The binder covers a surface of DNA polymerase III subunit chi, from Burkholderiaceae, made up of a phenylalanine-rich helix near the N-terminus and a neighbouring patch of mixed polar and nonpolar residues. It is an 87-residue helical minibinder that meets this surface with its first two helices.

Target sequence: MHDVAQFFLTFNIFFMTRIDFFSNAPNRLDYVARLLNKVHTAQQTAVVYGDPRILNALSDALWHNPAFLAHDVQPNVSLSHSAPIVLISEAMLDFPHHNVLINLSDDTPSFFASFNRLIEVVPNEDAPKQAARDRWGFYKARGYVLTHHDIAAKKAAHHSS

Starting binder sequence: MSEEERKERLKEIMKELFEVGEEIREKLRKLKDEEKFKELEDLFSEAHNLVLKLEKDIENPTEETVKKLEEALEAIKEVKKAIEEAL

In silico complex, binder last:
Amino acid sequence: MHDVAQFFLTFNIFFMTRIDFFSNAPNRLDYVARLLNKVHTAQQTAVVYGDPRILNALSDALWHNPAFLAHDVQPNVSLSHSAPIVLISEAMLDFPHHNVLINLSDDTPSFFASFNRLIEVVPNEDAPKQAARDRWGFYKARGYVLTHHDIAAKKAAHHSS
Amino acid sequence: MSEEERKERLKEIMKELFEVGEEIREKLRKLKDEEKFKELEDLFSEAHNLVLKLEKDIENPTEETVKKLEEALEAIKEVKKAIEEAL
């Protein structure tokens, strides 16, 4: 810790879950698969929370993608020999790892605060998008560090530079 | 208390906040009751917000700044105690 101002930055990031909202993905599942590949490449772990239909589609993508990403699907989650990626559709509190949580549901995951990082990948449809704005307000009111990433704008800036 | 003494006291409190906060995160991961988890996360975020409200005051801390940060530290310690009792 070099000074008092640097302390607040470190304190907020280290103690409170860091929350990232990603919006305007052209293909939501493709973007989630890319996020999981980055997590895996960084030798970190992830839990993905969402409804069974989206998780089944994601699981299929992870097994058949050239990047192939090993994962466990609830209820077959091993606490002792866990896969680096775990897919869950029901709330739980006993996780094999607590690095990254990816929320694909319309709900605030009750257990989110136990994770180092929460990633929200916002659907493009109006109702789920509004639900995501409500969750943003919930997290902000509680003092969590929030960062918004507009995938379309970020992609445009990358091509322009 | 001199300006130098206030800054040193601030550093001491912030170090302790860091240590207690780490303990709270570890203990939250051990809770087995979803309703208790929600209650205790809410208390933790409230206590954490007391610290965040002082962010702009840290550069030129007053006696009141130090007092408020000490009160926030005590609030966070009470959250830790509440989590321990729920385990």
């Amino acid at each position: 810790m070099h000074d008092v101002a640097q302390f607040f930055l470190t304190f907020n990031i280290f103690f409170m879950t860091r929350i990232d909202f990603f919006s305007n993905a052209p293909n939501r599942l493709d973007y989630v698969a890319r996020l999981l590949n980055k997590v895996h490449t960084a030798q970190q772990t992830a839990v993905v929370y969402g409804d069974p239909r989206i998780l089944n589609a994601l699981s299929d993508a992870l097994w058949h993608n050239p990047a192939f990403l090993a994962h466990d699907v609830q209820p077959n989650v091993s606490l002792s020999h866990s896969a680096p990626i775990v897919l869950i559709s029901e709330a739980m509190l006993d996780f094999p790892h607590h690095n990254v949580l990816i929320n694909l549901s319309d709900d605030t995951p009750s257990f989110f605060a136990s994770f180092n990082r929460l990633i929200e990948v916002v659907p493009n449809e109006d109702a789920p998008k509004q639900a995501a704005r409500d969750r943003w307000g919930f997290y902000k009111a509680r003092g969590y560090v929030l960062t918004h990433h507009d995938i379309a704008a970020k992609k445009a800036a990358h091509h322009s530079s | 208390m001199s300006e130098e003494e206030r800054k040193e006291r601030l550093k001491e409190i912030m170090k302790e906040l860091f240590e207690v906060g780490e303990e709270i995160r570890e203990k939250l991961r051990k809770l087995k009751d979803e309703e208790k988890f929600k209650e205790l996360e809410d208390l933790f975020s409230e206590a954490h917000n007391l610290v965040l409200k002082l962010e702009k005051d840290i550069e030129n801390p007053t006696e009141e700044t130090v007092k408020k940060l000490e009160e926030a530290l005590e609030a966070i310690k009470e959250v830790k105690k509440a989590i321990e009792e729920a385990l």

All structures and binding effects described here are computed, not measured. Each round makes one change to the parent, meaning the best binder so far, and is judged against it.

## Round 1: R29Y

Binder R29, in helix 1, rests against target H98 and S114 and hydrogen-bonds to N116 and the S114 backbone. How does R29Y rate as a change to binding?

Prediction: Very harmful, most likely. The variant has no reliable placement on the target, so its contacts are unknown. A rigid ring probably cannot reproduce arginine's flexible reach and hydrogen bonds.

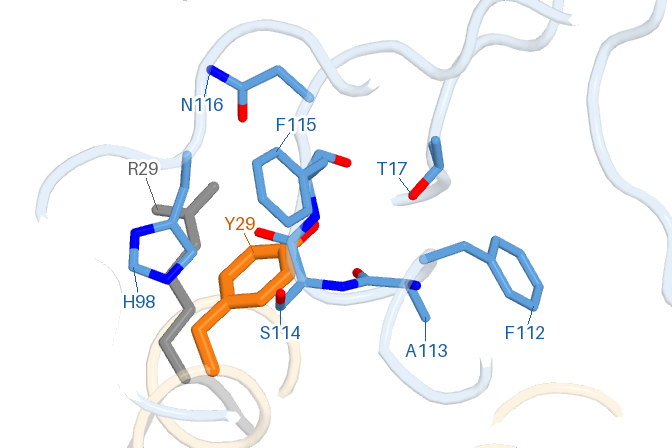
R29Y, overlaid on the parent's pose near target H98, S114 and N116, with the old side chain gray, the new one orange and target residues blue. Only one of the repeated predictions is pictured each time, with dashes for its possible hydrogen bonds; the text goes by what most predictions agree on, which may be fewer bonds.

## Round 2: S45E

Binder S45, in helix 2, sits against target R142. Tighter or looser binding after S45E?

Prediction: Much looser. No dependable complex emerges. Although glutamate could in principle pair with arginine, it may be too large for this spot.

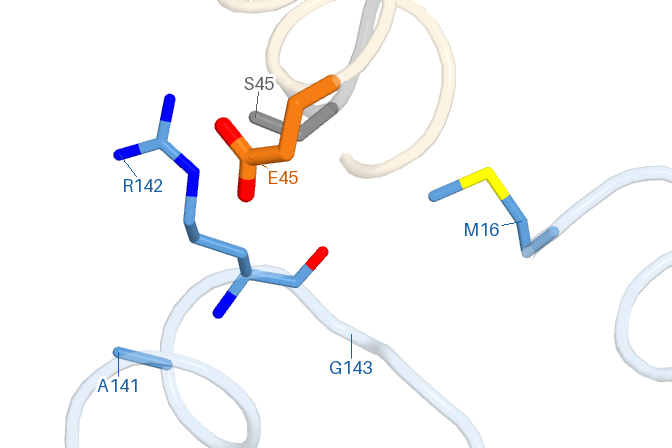
S45E beside target M16, A141, R142 and G143.

## Round 3: R25A

Binder R25, in helix 1, lies against target F15 and hydrogen-bonds to its backbone and to N116. Could R25A give the binder a tighter hold?

Prediction: No, a far looser hold. How this variant would sit is uncertain. Alanine is presumably too short to reach the target, and its side chain cannot hydrogen-bond.

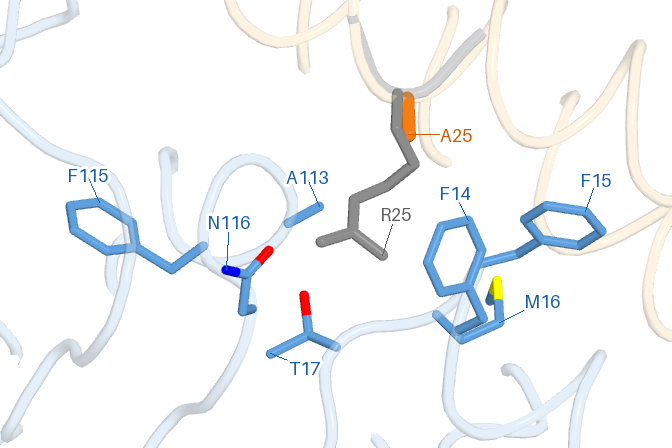
R25A, overlaid on the parent's pose near target F14, F15 and N116.

## Round 4: R29T

Binder R29 spans target H98, S114 and N116. Does R29T compromise binding relative to the parent?

Prediction: Yes, severely. The binder finds no convincing position. Threonine is polar, but its short, branched side chain probably falls short of arginine's partners.

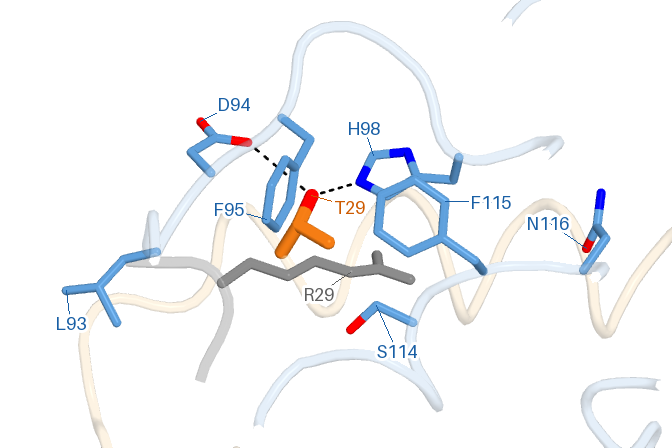
R29T near target D94, H98, S114 and N116.

## Round 5: M14F

Binder M14, in helix 1, nestles among target V4, F7 and F8. Would M14F tighten or loosen the grip?

Prediction: Tighten it. The ring touches the same residues, while binder K7 and L10 gain contact with target V4, and binder K11 with target D3. An aromatic side chain may fill this greasy patch better and settle the nearby helix. M14F is carried forward.

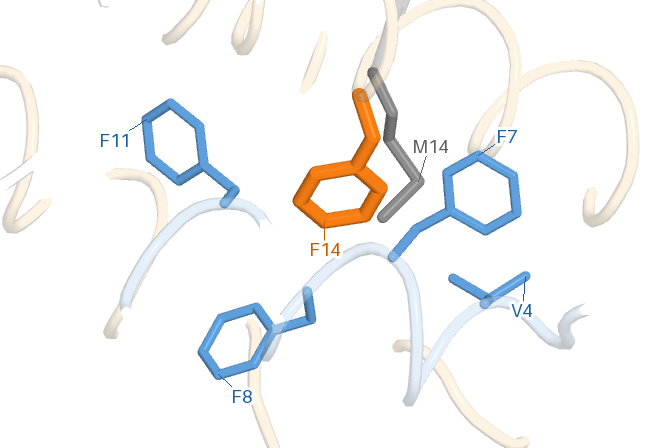
M14F among target V4, F7, F8 and F11.

## Round 6: N49L

Binder N49, in helix 2, hydrogen-bonds to the backbone of target A141. True or false: N49L strengthens binding?

Prediction: True, binding improves. Leucine gives up that bond and leans on target R142. Nonpolar contact may be worth more here than a hydrogen bond that competes with water, and leucine also favors a helix. N49L joins the parent.

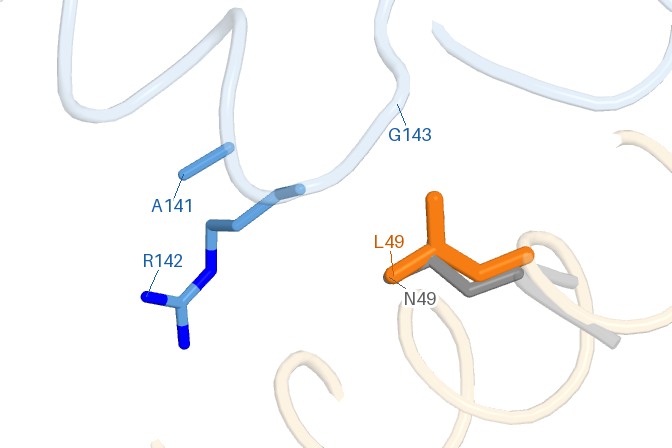
N49L beside target A141, R142 and G143.

## Round 7: F44R

Binder F44, in helix 2, touches target F15 and M16. How does F44R rate for binding?

Prediction: Beneficial, most likely. Arginine keeps both contacts and hydrogen-bonds to the backbones of target F15 and A113. Binder helix 1 gains contacts with target F14 and F15, while binder E41 and L49 lose target R142 and binder H48 loses target F11. This partly polar site may accommodate a flexible chain better than a bulky ring. F44R is kept.

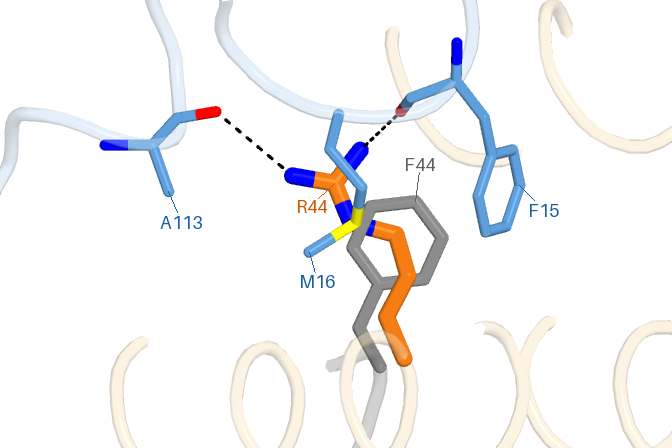
F44R with target F15, M16 and A113.

## Round 8: L17M

Binder L17, in helix 1, contacts target F11. Tighter or looser after L17M?

Prediction: Neither, really. Methionine meets the same ring, with some reshuffling of nearby contacts, suggesting that either nonpolar chain serves. The parent retains L17.

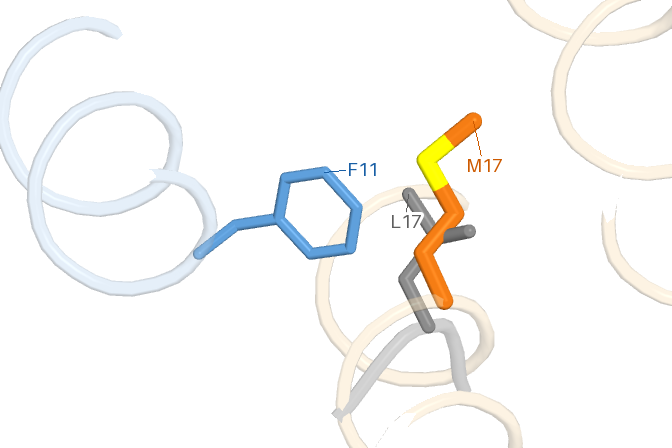
L17M next to target F11.

## Round 9: F18T

Binder F18, in helix 1, lies across target T10, F11 and F14. Could F18T give a tighter hold?

Prediction: No, a looser hold. Threonine hardly reaches those residues, and binder R44 trades its bond to the target A113 backbone for one to Y144. Threonine's poor fit to a helix may contribute to the loss.

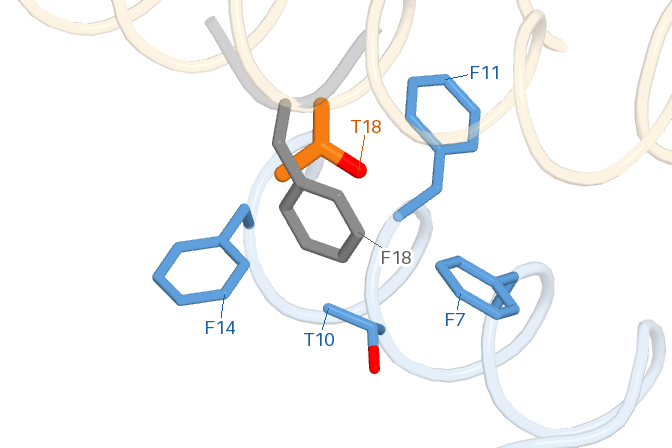
F18T facing target F7, T10, F11 and F14.

## Round 10: K11E

Binder K11, in helix 1, hydrogen-bonds to the backbone of target H2 and touches D3, V4 and F7. Does K11E compromise binding?

Prediction: No, it matches the parent. Glutamate bonds to target H2 and the D3 backbone and still touches F7. The target's N-terminal end seems able to accommodate either charge. K11 stays.

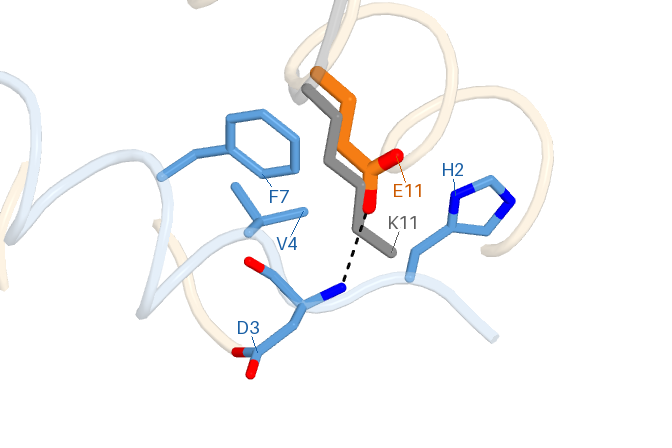
K11E near target H2, D3, V4 and F7.

## Round 11: F18E

Binder F18 still covers target T10, F11 and F14. Would F18E tighten or loosen the grip?

Prediction: Neither, likely. Glutamate only grazes target F7, T10 and F11, so lost ring contacts alone cannot explain threonine's result. Glutamate's greater ease in a helix might account for the difference. F18 remains.

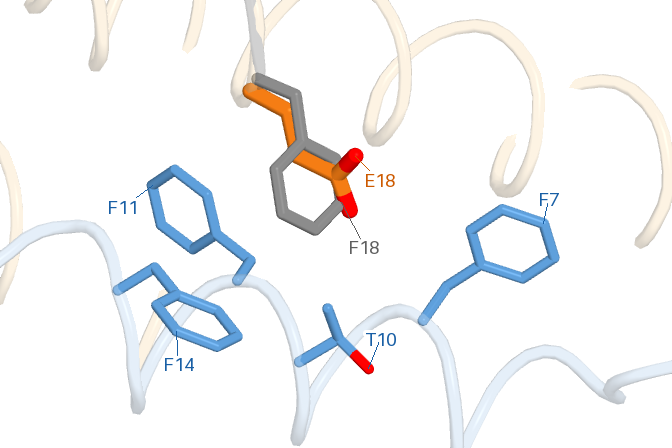
F18E facing target F7, T10, F11 and F14.

## Round 12: R44I

Binder R44 touches target F15 and M16 and bonds to the F15 and A113 backbones. True or false: R44I strengthens binding?

Prediction: False; binding is essentially unchanged. Isoleucine keeps only the contact with target F15, while binder R25 takes over bonding to that backbone and binder L28 reaches target A113. Neighbours may compensate, so arginine's hydrogen bonds look replaceable. The parent keeps R44.

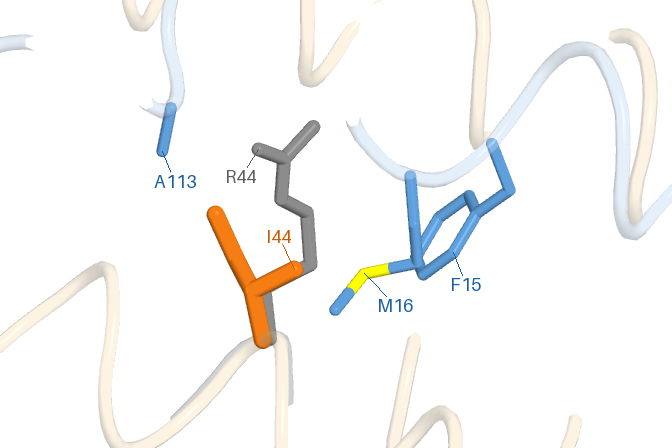
R44I with target F15, M16 and A113.

## Round 13: K7R

Binder K7, early in helix 1, touches target V4. How does K7R rate for binding?

Prediction: Neutral, most likely. Arginine makes the same contact, plausibly because both chains are long and positive. Binder F18 and R25 lose some contacts at no evident cost. K7 stays.

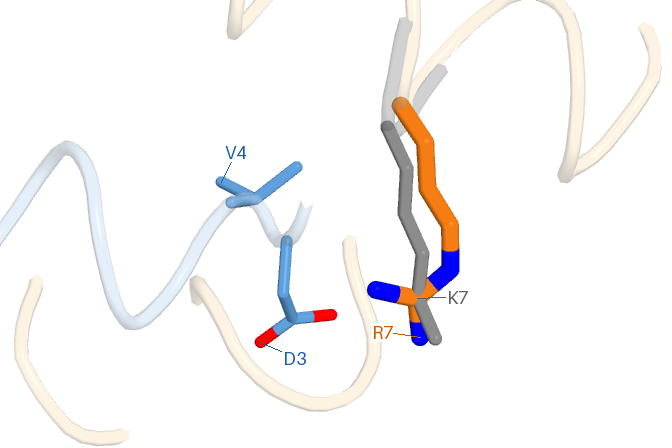
K7R beside target D3 and V4.

## Round 14: R25Q

Binder R25 now rests on target F14, hydrogen-bonding to its backbone and to N116. Tighter or looser after R25Q?

Prediction: Neither, really. Glutamine instead bonds to the backbone of target A113 and touches S114. Alongside alanine's result in an earlier parent, this suggests that reach and hydrogen bonding matter more than charge. R25 is retained.

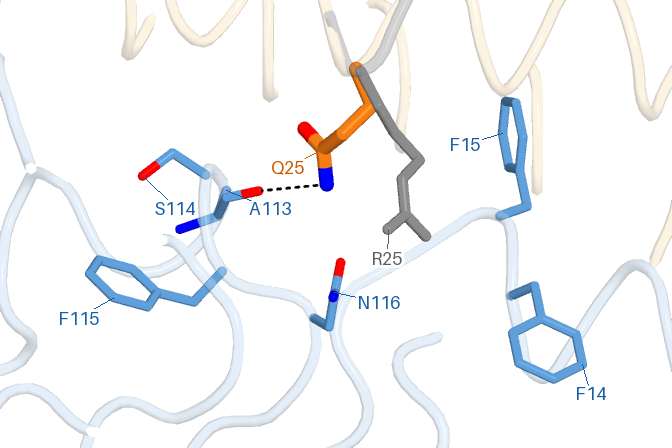
R25Q among target F14, A113, S114 and N116.

## Round 15: E41A

Binder E41, in helix 2, touches target A113 and hydrogen-bonds to Y144. Could E41A give a tighter hold?

Prediction: Yes, a tighter hold. Alanine scarcely brushes target A113, and the contacts do not explain the gain. Perhaps glutamate, no longer paired with target R142, costs more to shield from water than it repays. E41A is carried forward.

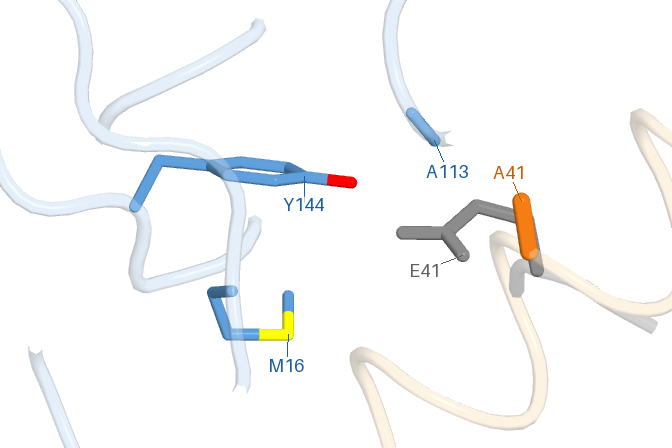
E41A near target M16, A113 and Y144.

## Round 16: R29L

Binder R29 still lies against target H98 and S114, bonding to N116 and the S114 backbone. Does R29L compromise binding relative to the parent?

Prediction: Yes, it does. Leucine preserves the packing but makes neither hydrogen bond, and binder F37 and R44 each lose a contact. Together with tyrosine and threonine, it suggests that this site needs both arginine's length and its polar tip.

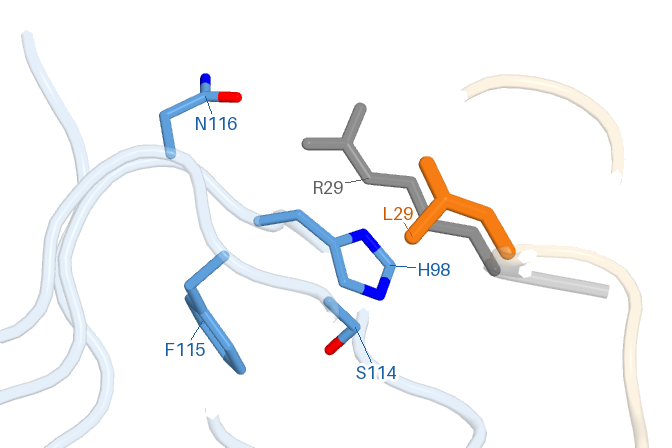
R29L beside target H98, S114, F115 and N116.

## What this target wants

The best design carries M14F/E41A/F44R/N49L and is predicted to bind far better than the start.

Final binder sequence: MSEEERKERLKEIFKELFEVGEEIREKLRKLKDEEKFKELADLRSEAHLLVLKLEKDIENPTEETVKKLEEALEAIKEVKKAIEEAL

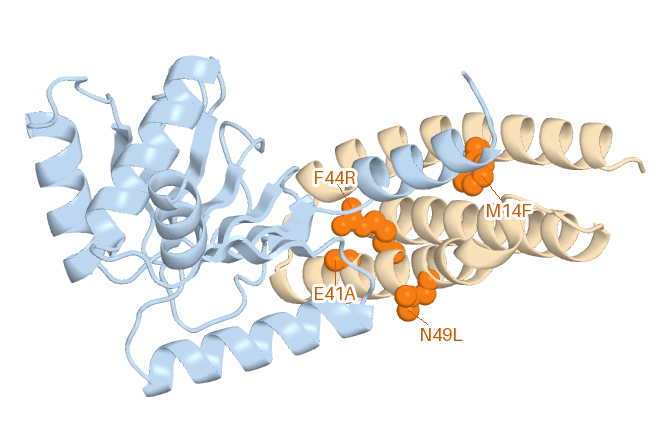
The final complex, with the target pale blue, the binder pale orange and side chains that differ from the start as orange spheres.

Along the target's phenylalanine-rich helix, the predictions favor nonpolar cover, especially phenylalanine at binder position 14 against target F7, F8 and F11. Binder position 17 accepts leucine or methionine, position 7 lysine or arginine, and position 11 either charge. Binder V51 and I58 add to this cover, and F37 sits on the patch around target L93 and F111, though these three are untested.

Near target S114 and N116, the predictions favor arginine at binder position 29 and a long hydrogen-bonding chain, arginine or glutamine, at 25. On binder helix 2 they favor alanine over glutamate at 41, arginine or isoleucine over phenylalanine at 44, a small serine at 45 and leucine at 49.

The binder changes to avoid, by these predictions, are tyrosine, threonine or leucine at 29, alanine at 25, glutamate at 45 and threonine at 18.